Researcher: How does a nanobody grip a site made largely of leucines and alanines, where many of the hydrogen-bond partners are backbone atoms and charged side chains are scattered among them? The site spans helices and loops of an SLH domain-containing protein from Paenibacillus.

The target sequence is: MTGYPDETFKPGNTVTRAEFSLMLMNALKSTDAGAELIFTDTAWIGDWAKKAVSQAVQAGIIQGYQDGSFRPNAKMTRAEMAAMIANALELSAKDIPATSFSDDKAIPDWAKSSIEALKELGIVKGIGADEFNPSAQTTRAEAVNVLMNMLGLSK

The starting nanobody is: QVQLQESGGGLVQAGGSLRLSCATSTHTFSYYNMAWFRQAPGKEREFVAVLRSKDGRTDYANSVKNRFTISRDNAKNTVYLQMNSLKPEDTAVYYCAATLTRIVSRDSSNYYNWGQGTQVTVSS

The two are predicted to dock like this:
């Protein structure tokens, strides 16, 4: 697979922001033309992902970091994944003071509404009985599972 | 996780009416577009109607426009198809289907979740 290192064959490997963007936009079946990419690190986005990232930007799913970067090769955290999926579902982003997870204090304020909404929908689940673990890096298997939940395909 | 259950099908004379129901699992109306498709014997499954979850907009196949109305009841998590002025050509198995709110489509391949179907038979 051009642009992918061999890690695409290892479901326990963590997924990058560019990889997850492609997986998500394929699941959404996007036919958008895509926005012009103006990130400071656009040159580091592999050609295999540029269309998906541009579509995600056009759809308001991805805004980038405050420094203007996208960080295509950065490992995806569970909190970031939750936020992207919530944006993809166009969930109302009403701020909430706390989630129902036991590690709520570790969940950044910007992710709380996304994470709680996705929990209520059964799209994300805790890793233990009551913990979300927001800073954990997302594995490829977890990303696939969450996307199948988003589509209503898993049990 | 998303489960769809149709009801309300049956035998009806031409000119009559039926209301089909599609009970959904929780939260479907906020996060999925809901549609009805139908399949007559020997034909491909065809689009009937869709209700967009976010703005409530509807779209209908030309063959059913002004006779069928898709609607929802959020308190009951139920989508309806009111079918008036039924014709023998409306005889089919009717399926409730769901897809993501961002996917607006008449194409059955863009729908991920399906009910088992309910038979509607319109006699002449």
């Amino acid at each position: 697979m051009t642009g992918y290192p061999d890690e695409t064959f290892k479901p326990g490997n963590t997924v990058t922001r560019a990889e997850f963007s492609l997986m998500l936009m394929n699941a959404l079946k996007s036919t958008d033309a895509g926005a012009e990419l103006i990130f400071t690190d656009t040159a580091w986005i592999g050609d295999w992902a540029k269309k998906a990232v541009s579509q995600a930007v056009q759809a308001g799913i991805i805004q980038g970091y405050q420094d203007g970067s996208f960080r295509p090769n950065a490992k995806m955290t569970r909190a970031e994944m939750a936020a992207m999926i919530a944006n993809a579902l166009e969930l109302s982003a009403k701020d909430i003071p706390a989630t129902s997870f036991s590690d709520d204090k570790a969940i950044p304020d910007w992710a709380k509404s996304s994470i709680e909404a996705l929990k209520e929908l059964g799209i994300v689940k805790g890793i233990g009985a009551d913990e979300f673990n927001p800073s954990a890096q997302t594995t490829r298997a977890e990303a696939v599972n969450v996307l199948m939940n988003m589509l209503g395909l898993s049990k | 996780q998303v489960q769809l259950q149709e009801s309300g099908g049956g035998l009806v004379q031409a000119g009559g009416s039926l209301r089909l129901s599609c009970a959904t699992s929780t939260h479907t109306f906020s996060y999925y577009n809901m549609a009805w498709f139908r399949q007559a014997p020997g034909k491909e499954r065809e689009f009937v109607a869709v209700l967009r979850s976010k703005d409530g907009r509807t779209d209908y196949a030309n063959s059913v426009k002004n006779r069928f109305t898709i609607s929802r009841d959020n308190a009951k998590n139920t989508v309806y198809l009111q079918m008036n002025s039924l014709k023998p050509e409306d005889t089919a198995v009717y399926y409730c289907a769901a897809t993501l709110t961002r996917i607006v489509s008449r194409d059955s391949s863009n729908y991920y979740n399906w009910g088992q179907g309910t038979q509607v038979t319109v006699s002449s």

Modeller: It has to match nonpolar shape while satisfying the polar groups it covers. Every structure and binding effect here is a computed prediction, and none is a measurement. Numbering runs sequentially along each chain, with no antibody scheme. Each trial alters the best design so far, the baseline.

Researcher: In the binder's CDR3, Y112 hydrogen-bonds to the backbone of target A27 and lies against K29, L151 and L153. Does binding survive Y112W intact?

Modeller: No, it is predicted to weaken sharply, and no reliable pose emerges. Tryptophan is bulkier and lacks tyrosine's hydroxyl, so it probably cannot reproduce that combination of fit and hydrogen bonding.

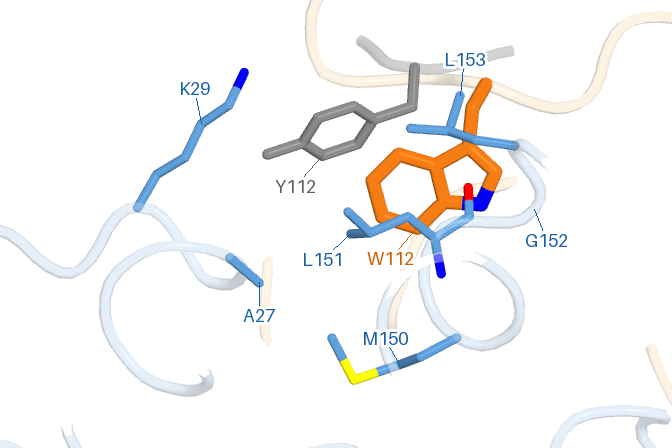
Y112W near target A27, K29, L151 and L153, with the old side chain gray, the new one orange and the target's residues blue. Here and below, any dashes link polar atoms that lie close in one sampled model; the text counts only contacts that most of the models share.

Researcher: Next door, binder N113 hydrogen-bonds to the backbone of target L151 and touches G152. What happens to binding with N113Y?

Modeller: Predicted binding gets much weaker, and the binder's placement is uncertain. A large ring likely cannot sit where the short amide meets the backbone.

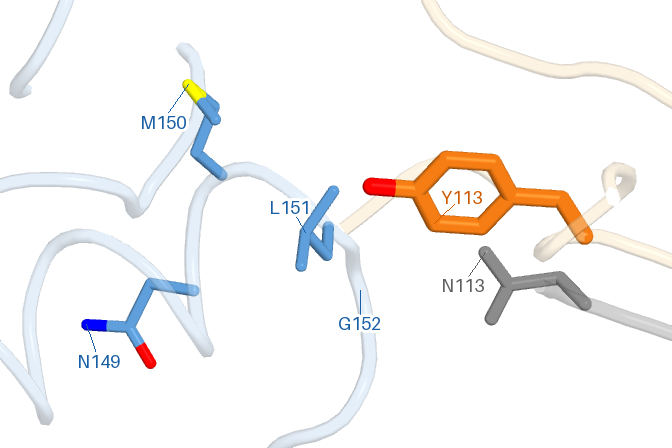
N113Y beside target L151 and G152.

Researcher: R102 in CDR3 rests against target L28, I61, A88 and E90, hydrogen-bonds to the backbones of A59, N87 and A88, and forms a salt bridge with E90. Is the R102K version a better binder than the baseline?

Modeller: No, it is predicted to be far poorer, with no dependable pose. Lysine keeps the charge, which suggests that arginine's flat guanidinium group, donating hydrogen bonds in several directions, matters here.

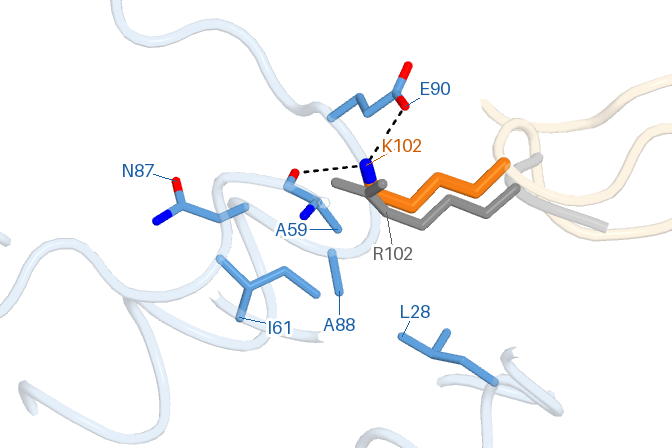
R102K among target L28, A59, I61, N87, A88 and E90.

Researcher: I103 in CDR3 leans on target L28 and K29. Does I103V leave binding unchanged?

Modeller: No, computed binding goes down. The new contacts cannot be assigned reliably, but valine is a carbon shorter and may not reach those residues as well.

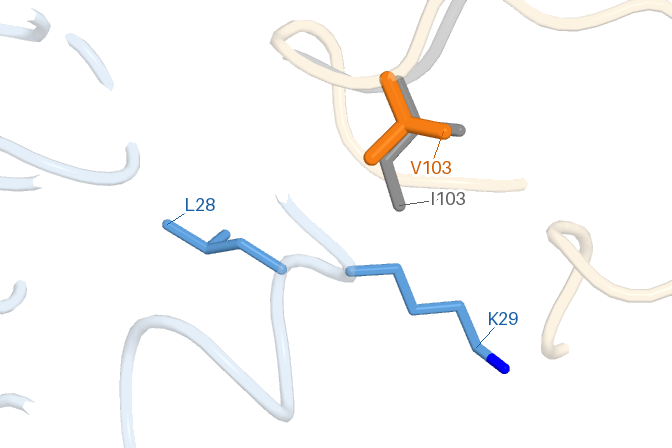
I103V next to target L28 and K29.

Researcher: Back at binder R102, with its bonds to the target's backbone and its bridge to E90, how is binding affected by R102N?

Modeller: Very negatively in the prediction, which settles on no trustworthy pose. Asparagine can donate hydrogen bonds, but it is uncharged and presumably too short to reach arginine's partners.

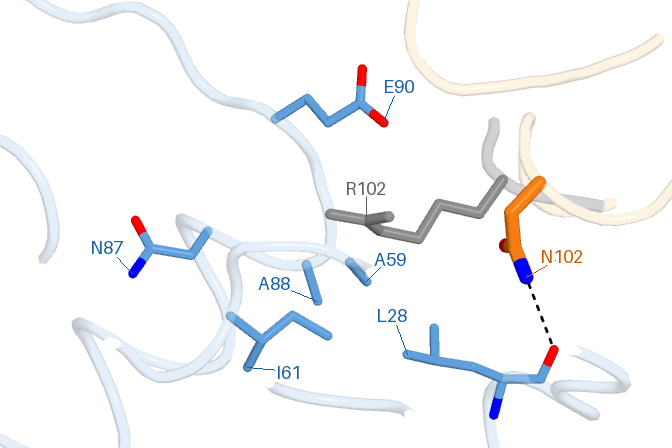
R102N with target A59, N87, A88 and E90.

Researcher: L100 in CDR3 sits against target M150 and L151. Does L100M improve complementarity at the interface?

Modeller: No, modelled binding worsens greatly, and the pose is unresolved. Methionine is also nonpolar, so leucine's branched, less flexible shape may be what suits this patch. The starting design remains the baseline.

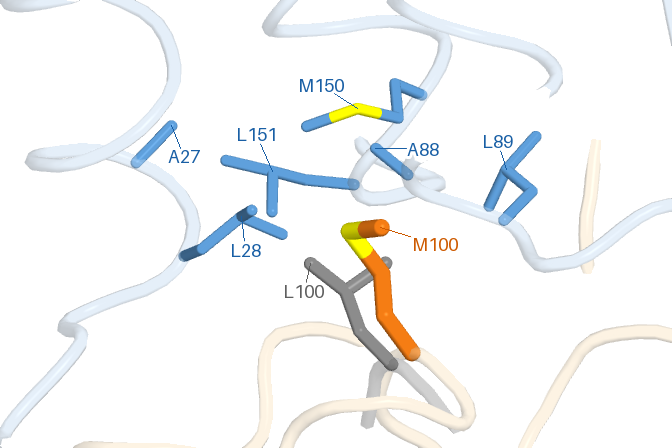
L100M near target L28, L89, M150 and L151.

Researcher: N110 in CDR3 only grazes target K29. Does binding survive N110G intact?

Modeller: Yes, and it is predicted to improve, so N110G joins the baseline. Glycine also just brushes K29. Elsewhere, binder V2 gains a backbone-to-backbone hydrogen bond with target G152 and binder K54 a salt bridge with target E90, while binder Q1 loses its bond to the backbone of target G122. The local contacts do not explain the gain; glycine may let the loop adopt a more comfortable conformation.

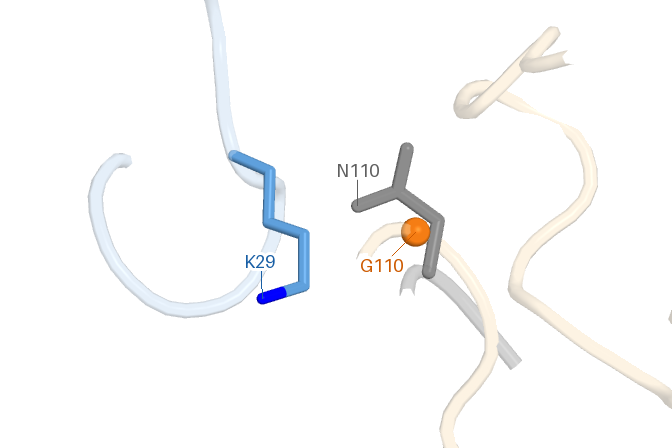
N110G beside target K29.

Researcher: G56 in CDR2 has no lasting contact with the target. What happens if we go with G56D?

Modeller: Predicted binding gets much weaker. Aspartate finds no stable partner either, and the pose shifts. Binder T28 and Y31 pick up target E120, binder L100 trades target L151 for L89, and binder V2 loses its hold on target G152. The effect seems indirect, perhaps through loop shape or the added charge.

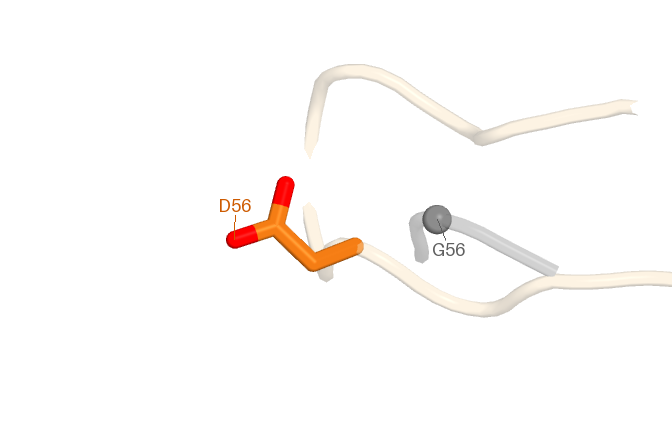
G56D, with no target residue near enough to be drawn.

Researcher: T101 in CDR3 makes only glancing contact with target L89 and E90. Is the T101I version a better binder than the baseline?

Modeller: Yes, it is predicted to be better, and the swap carries forward with N110G. Isoleucine settles against both residues. Binder H27 also reaches target L121, and binder Y31 moves from target L91 to L89 and I123. Isoleucine probably helps by adding nonpolar surface while keeping threonine's branch at the beta carbon, next to the backbone.

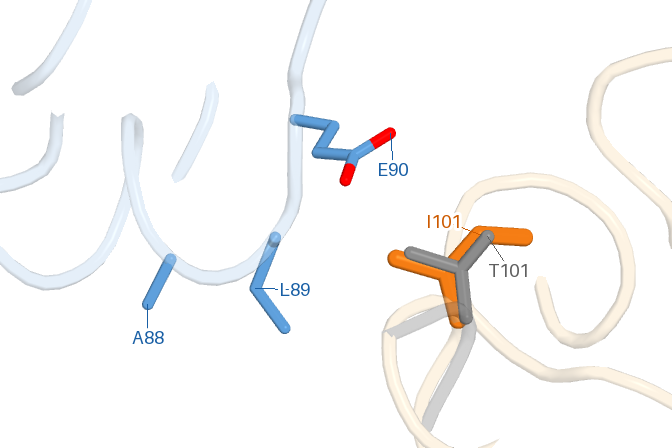
T101I alongside target A88, L89 and E90.

Researcher: K54 in CDR2 forms a salt bridge with target E90. Does K54S leave binding unchanged?

Modeller: No, modelled binding goes down. Serine has no persistent target contact. Binder H27 and Y31 lose target L121 and I123 respectively, and binder Y32 loses a hydrogen bond to the backbone of target L151. Serine likely lacks the reach and charge to engage E90.

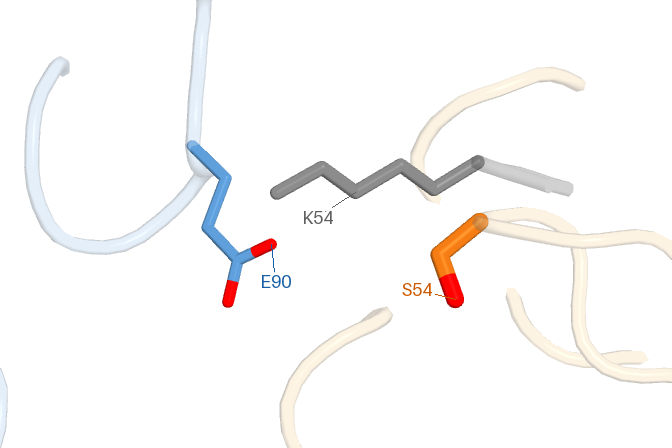
K54S near target E90.

Researcher: Binder I101 lies against target L89 and E90. How is binding affected by I101R?

Modeller: Negatively, and by a wide predicted margin. Yet arginine hydrogen-bonds to both residues' backbones and makes a salt bridge with E90. Packing against L89 is lost, binder Y31 returns from target L89 and I123 to L91, and binder Y32 loses its bond to target L151. The new polar contacts may not repay the lost packing and the cost of stripping water from a charge.

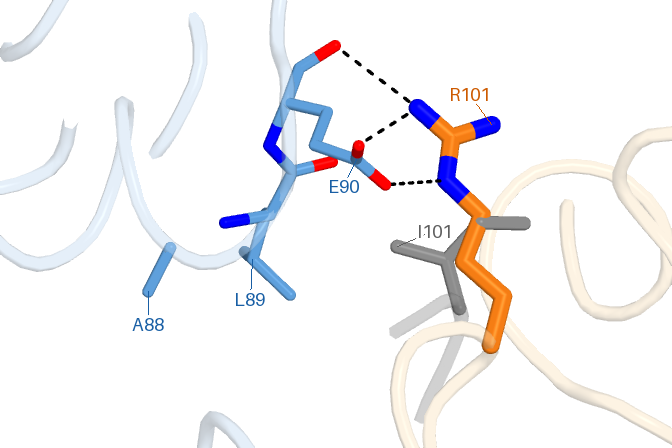
I101R with target A88, L89 and E90.

Researcher: In this baseline, S109 in CDR3 only skims target K29. Does S109L improve complementarity?

Modeller: No, computed binding worsens. Position 109 makes a backbone hydrogen bond to K29, but that needs no leucine, since serine makes one in the starting design. Binder Y31 and Y32 change contacts as in the previous trial. The cause is unclear, though leucine may add greasy surface with nothing to cover it.

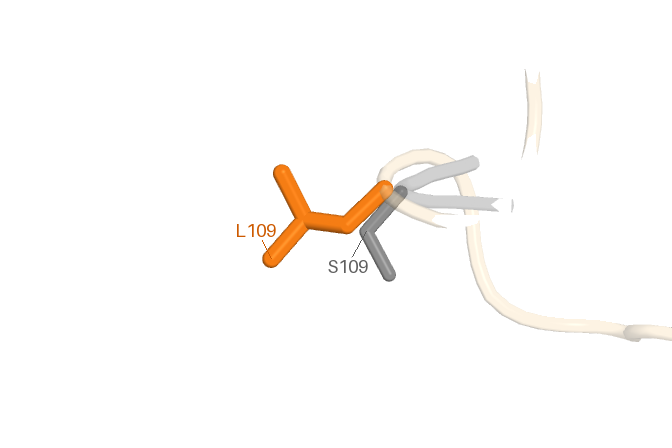
S109L, with no target residue close enough to appear.

Researcher: Binder L100 now nestles against target L28, M150 and L151. Does binding survive L100Y intact?

Modeller: No, it is predicted to weaken severely, leaving no credible pose. Tyrosine may be too large and polar here. Together with the methionine result, this suggests a space closely matched to leucine.

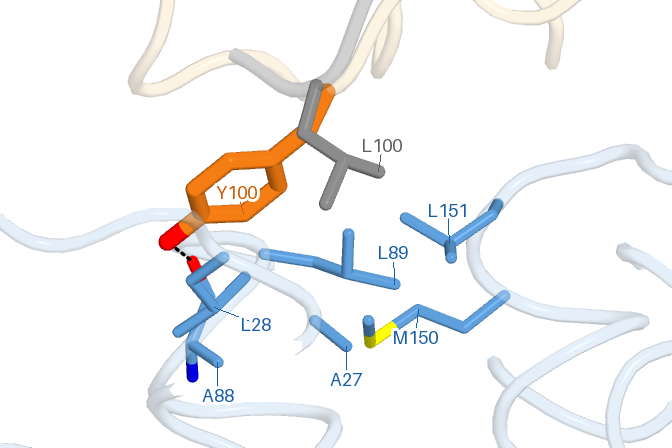
L100Y among target L28, L89, M150 and L151.

Researcher: Binder I101 still rests on target L89 and E90. What happens to binding with I101L?

Modeller: It gets far weaker in the prediction, with a placement too uncertain to read contacts from. Leucine has the same atoms but branches farther out. Both threonine and isoleucine fare better than leucine or arginine, so beta branching may help shape the loop or its packing.

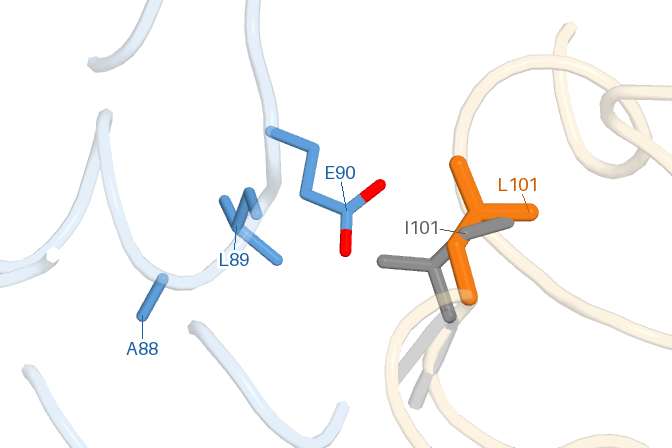
I101L beside target A88, L89 and E90.

Researcher: Binder Y112 now bonds to the backbone of target A27 and touches K29 and L151. With N110G+T101I in place, is the Y112W version a better binder than the baseline?

Modeller: No, it is again predicted to be far poorer, without a reliable pose. The same result in both backgrounds points to a local mismatch.

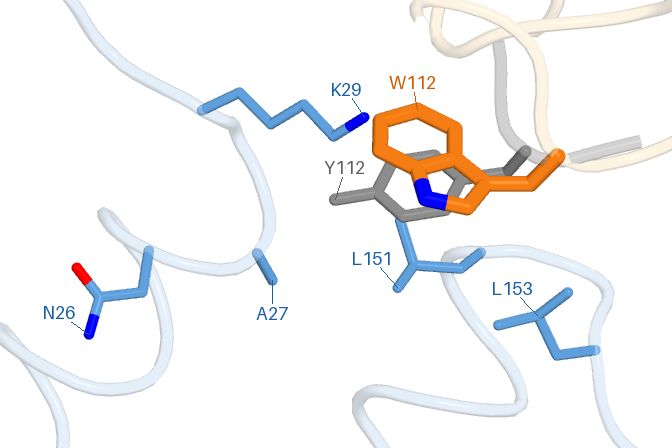
Y112W near target N26, A27, K29, L151 and L153.

Researcher: Starting from that same tyrosine and its contacts with target A27, K29 and L151, does Y112L leave binding unchanged?

Modeller: No, predicted binding drops steeply, and no clear pose results. Neither a larger ring nor a smaller nonpolar group substitutes, so the site probably uses tyrosine's ring and hydroxyl together, although these swaps do not separate their roles.

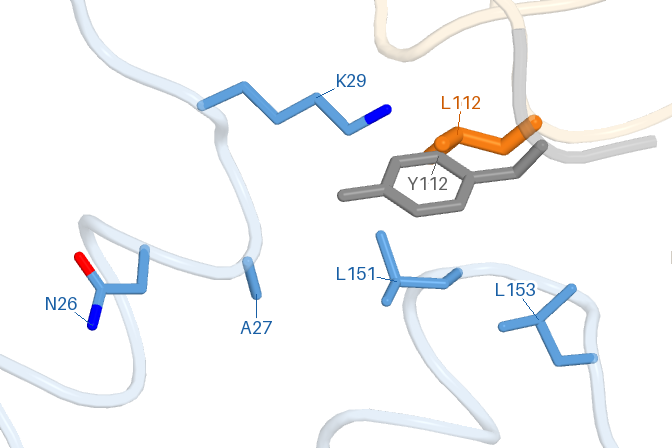
Y112L with target A27, K29, L151 and L153.

Researcher: Y31 in CDR1 lies on target L89, L121 and I123. How is binding affected by Y31I?

Modeller: Positively, according to the prediction, so Y31I enters the baseline. Isoleucine keeps L89 and L121 but gives up I123. Binder Q1 gains contact with target K155, binder K54 hydrogen-bonds to the backbone of target E90, and binder Y32 loses its bond to target L151. A compact aliphatic group may suit these leucines better than a phenol ring. The I123 contact and Y32 bond also vanish in several weaker variants, so losing them is unlikely to explain those results alone.

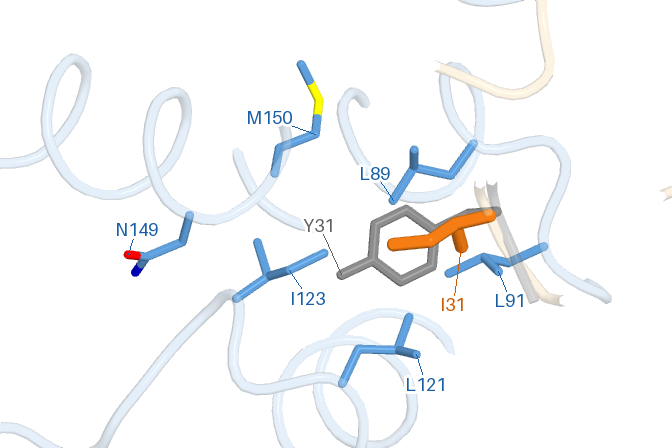
Y31I among target L89, L91, L121 and I123.

Researcher: Binder K54 now bonds to the backbone of target E90. Does K54Y improve complementarity?

Modeller: No, modelled binding worsens. Tyrosine hardly reaches E90, and binder I101 loses its contact with that residue too. As with serine, the likely cost is giving up a flexible, positively charged side chain beside a glutamate.

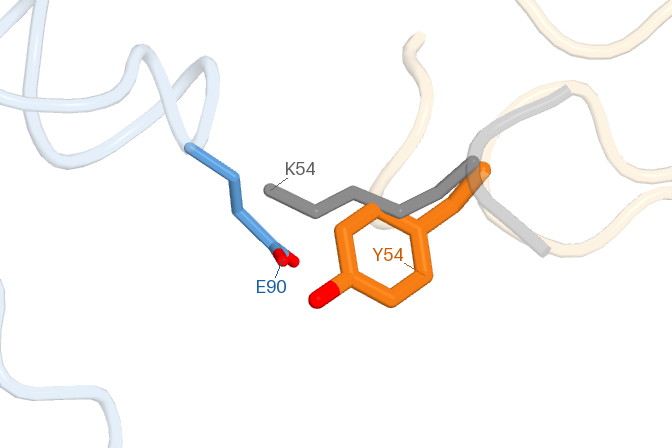
K54Y next to target E90.

Researcher: Which design comes out best overall?

Modeller: The one carrying Y31I+T101I+N110G. It is predicted to bind far better than the start, and its interface is modelled with confidence.

Its sequence is: QVQLQESGGGLVQAGGSLRLSCATSTHTFSIYNMAWFRQAPGKEREFVAVLRSKDGRTDYANSVKNRFTISRDNAKNTVYLQMNSLKPEDTAVYYCAATLIRIVSRDSSGYYNWGQGTQVTVSS

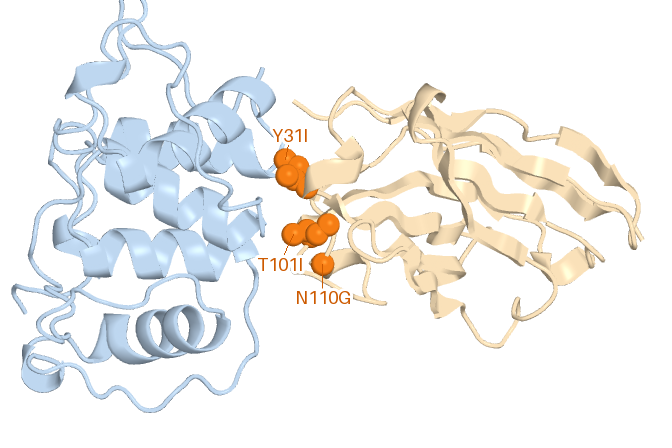
The whole final complex, with the target pale blue, the binder pale orange and the side chains changed by Y31I+T101I+N110G as orange spheres.

Researcher: What does this target want from a binder?

Modeller: The predictions favor an interface carried mainly by CDR3. Binder R102 bonds to the target's backbone at A59, N87 and A88 and pairs with E90, while binder Y112 and N113 bond to the backbone at target A27 and L151 respectively. None tolerates the replacements tried.

Around those bonds, the predictions favor precisely shaped aliphatic side chains on the binder: leucine at 100 against target L28, M150 and L151, isoleucine at 101 against target L89 and E90, isoleucine at 103 against target L28 and K29, and isoleucine at 31 against target L89 and L121. They also prefer lysine at binder 54, near target E90, and glycine at binder 56 and 110, despite little or no direct contact there.

They argue against bulkier rings at binder 100, 112 and 113, added charge at 56 or 101, and leucine at 109. Even conservative swaps such as R102K, L100M and I101L carry large predicted costs, so matching charge or hydrophobicity is unlikely to be enough without matching shape.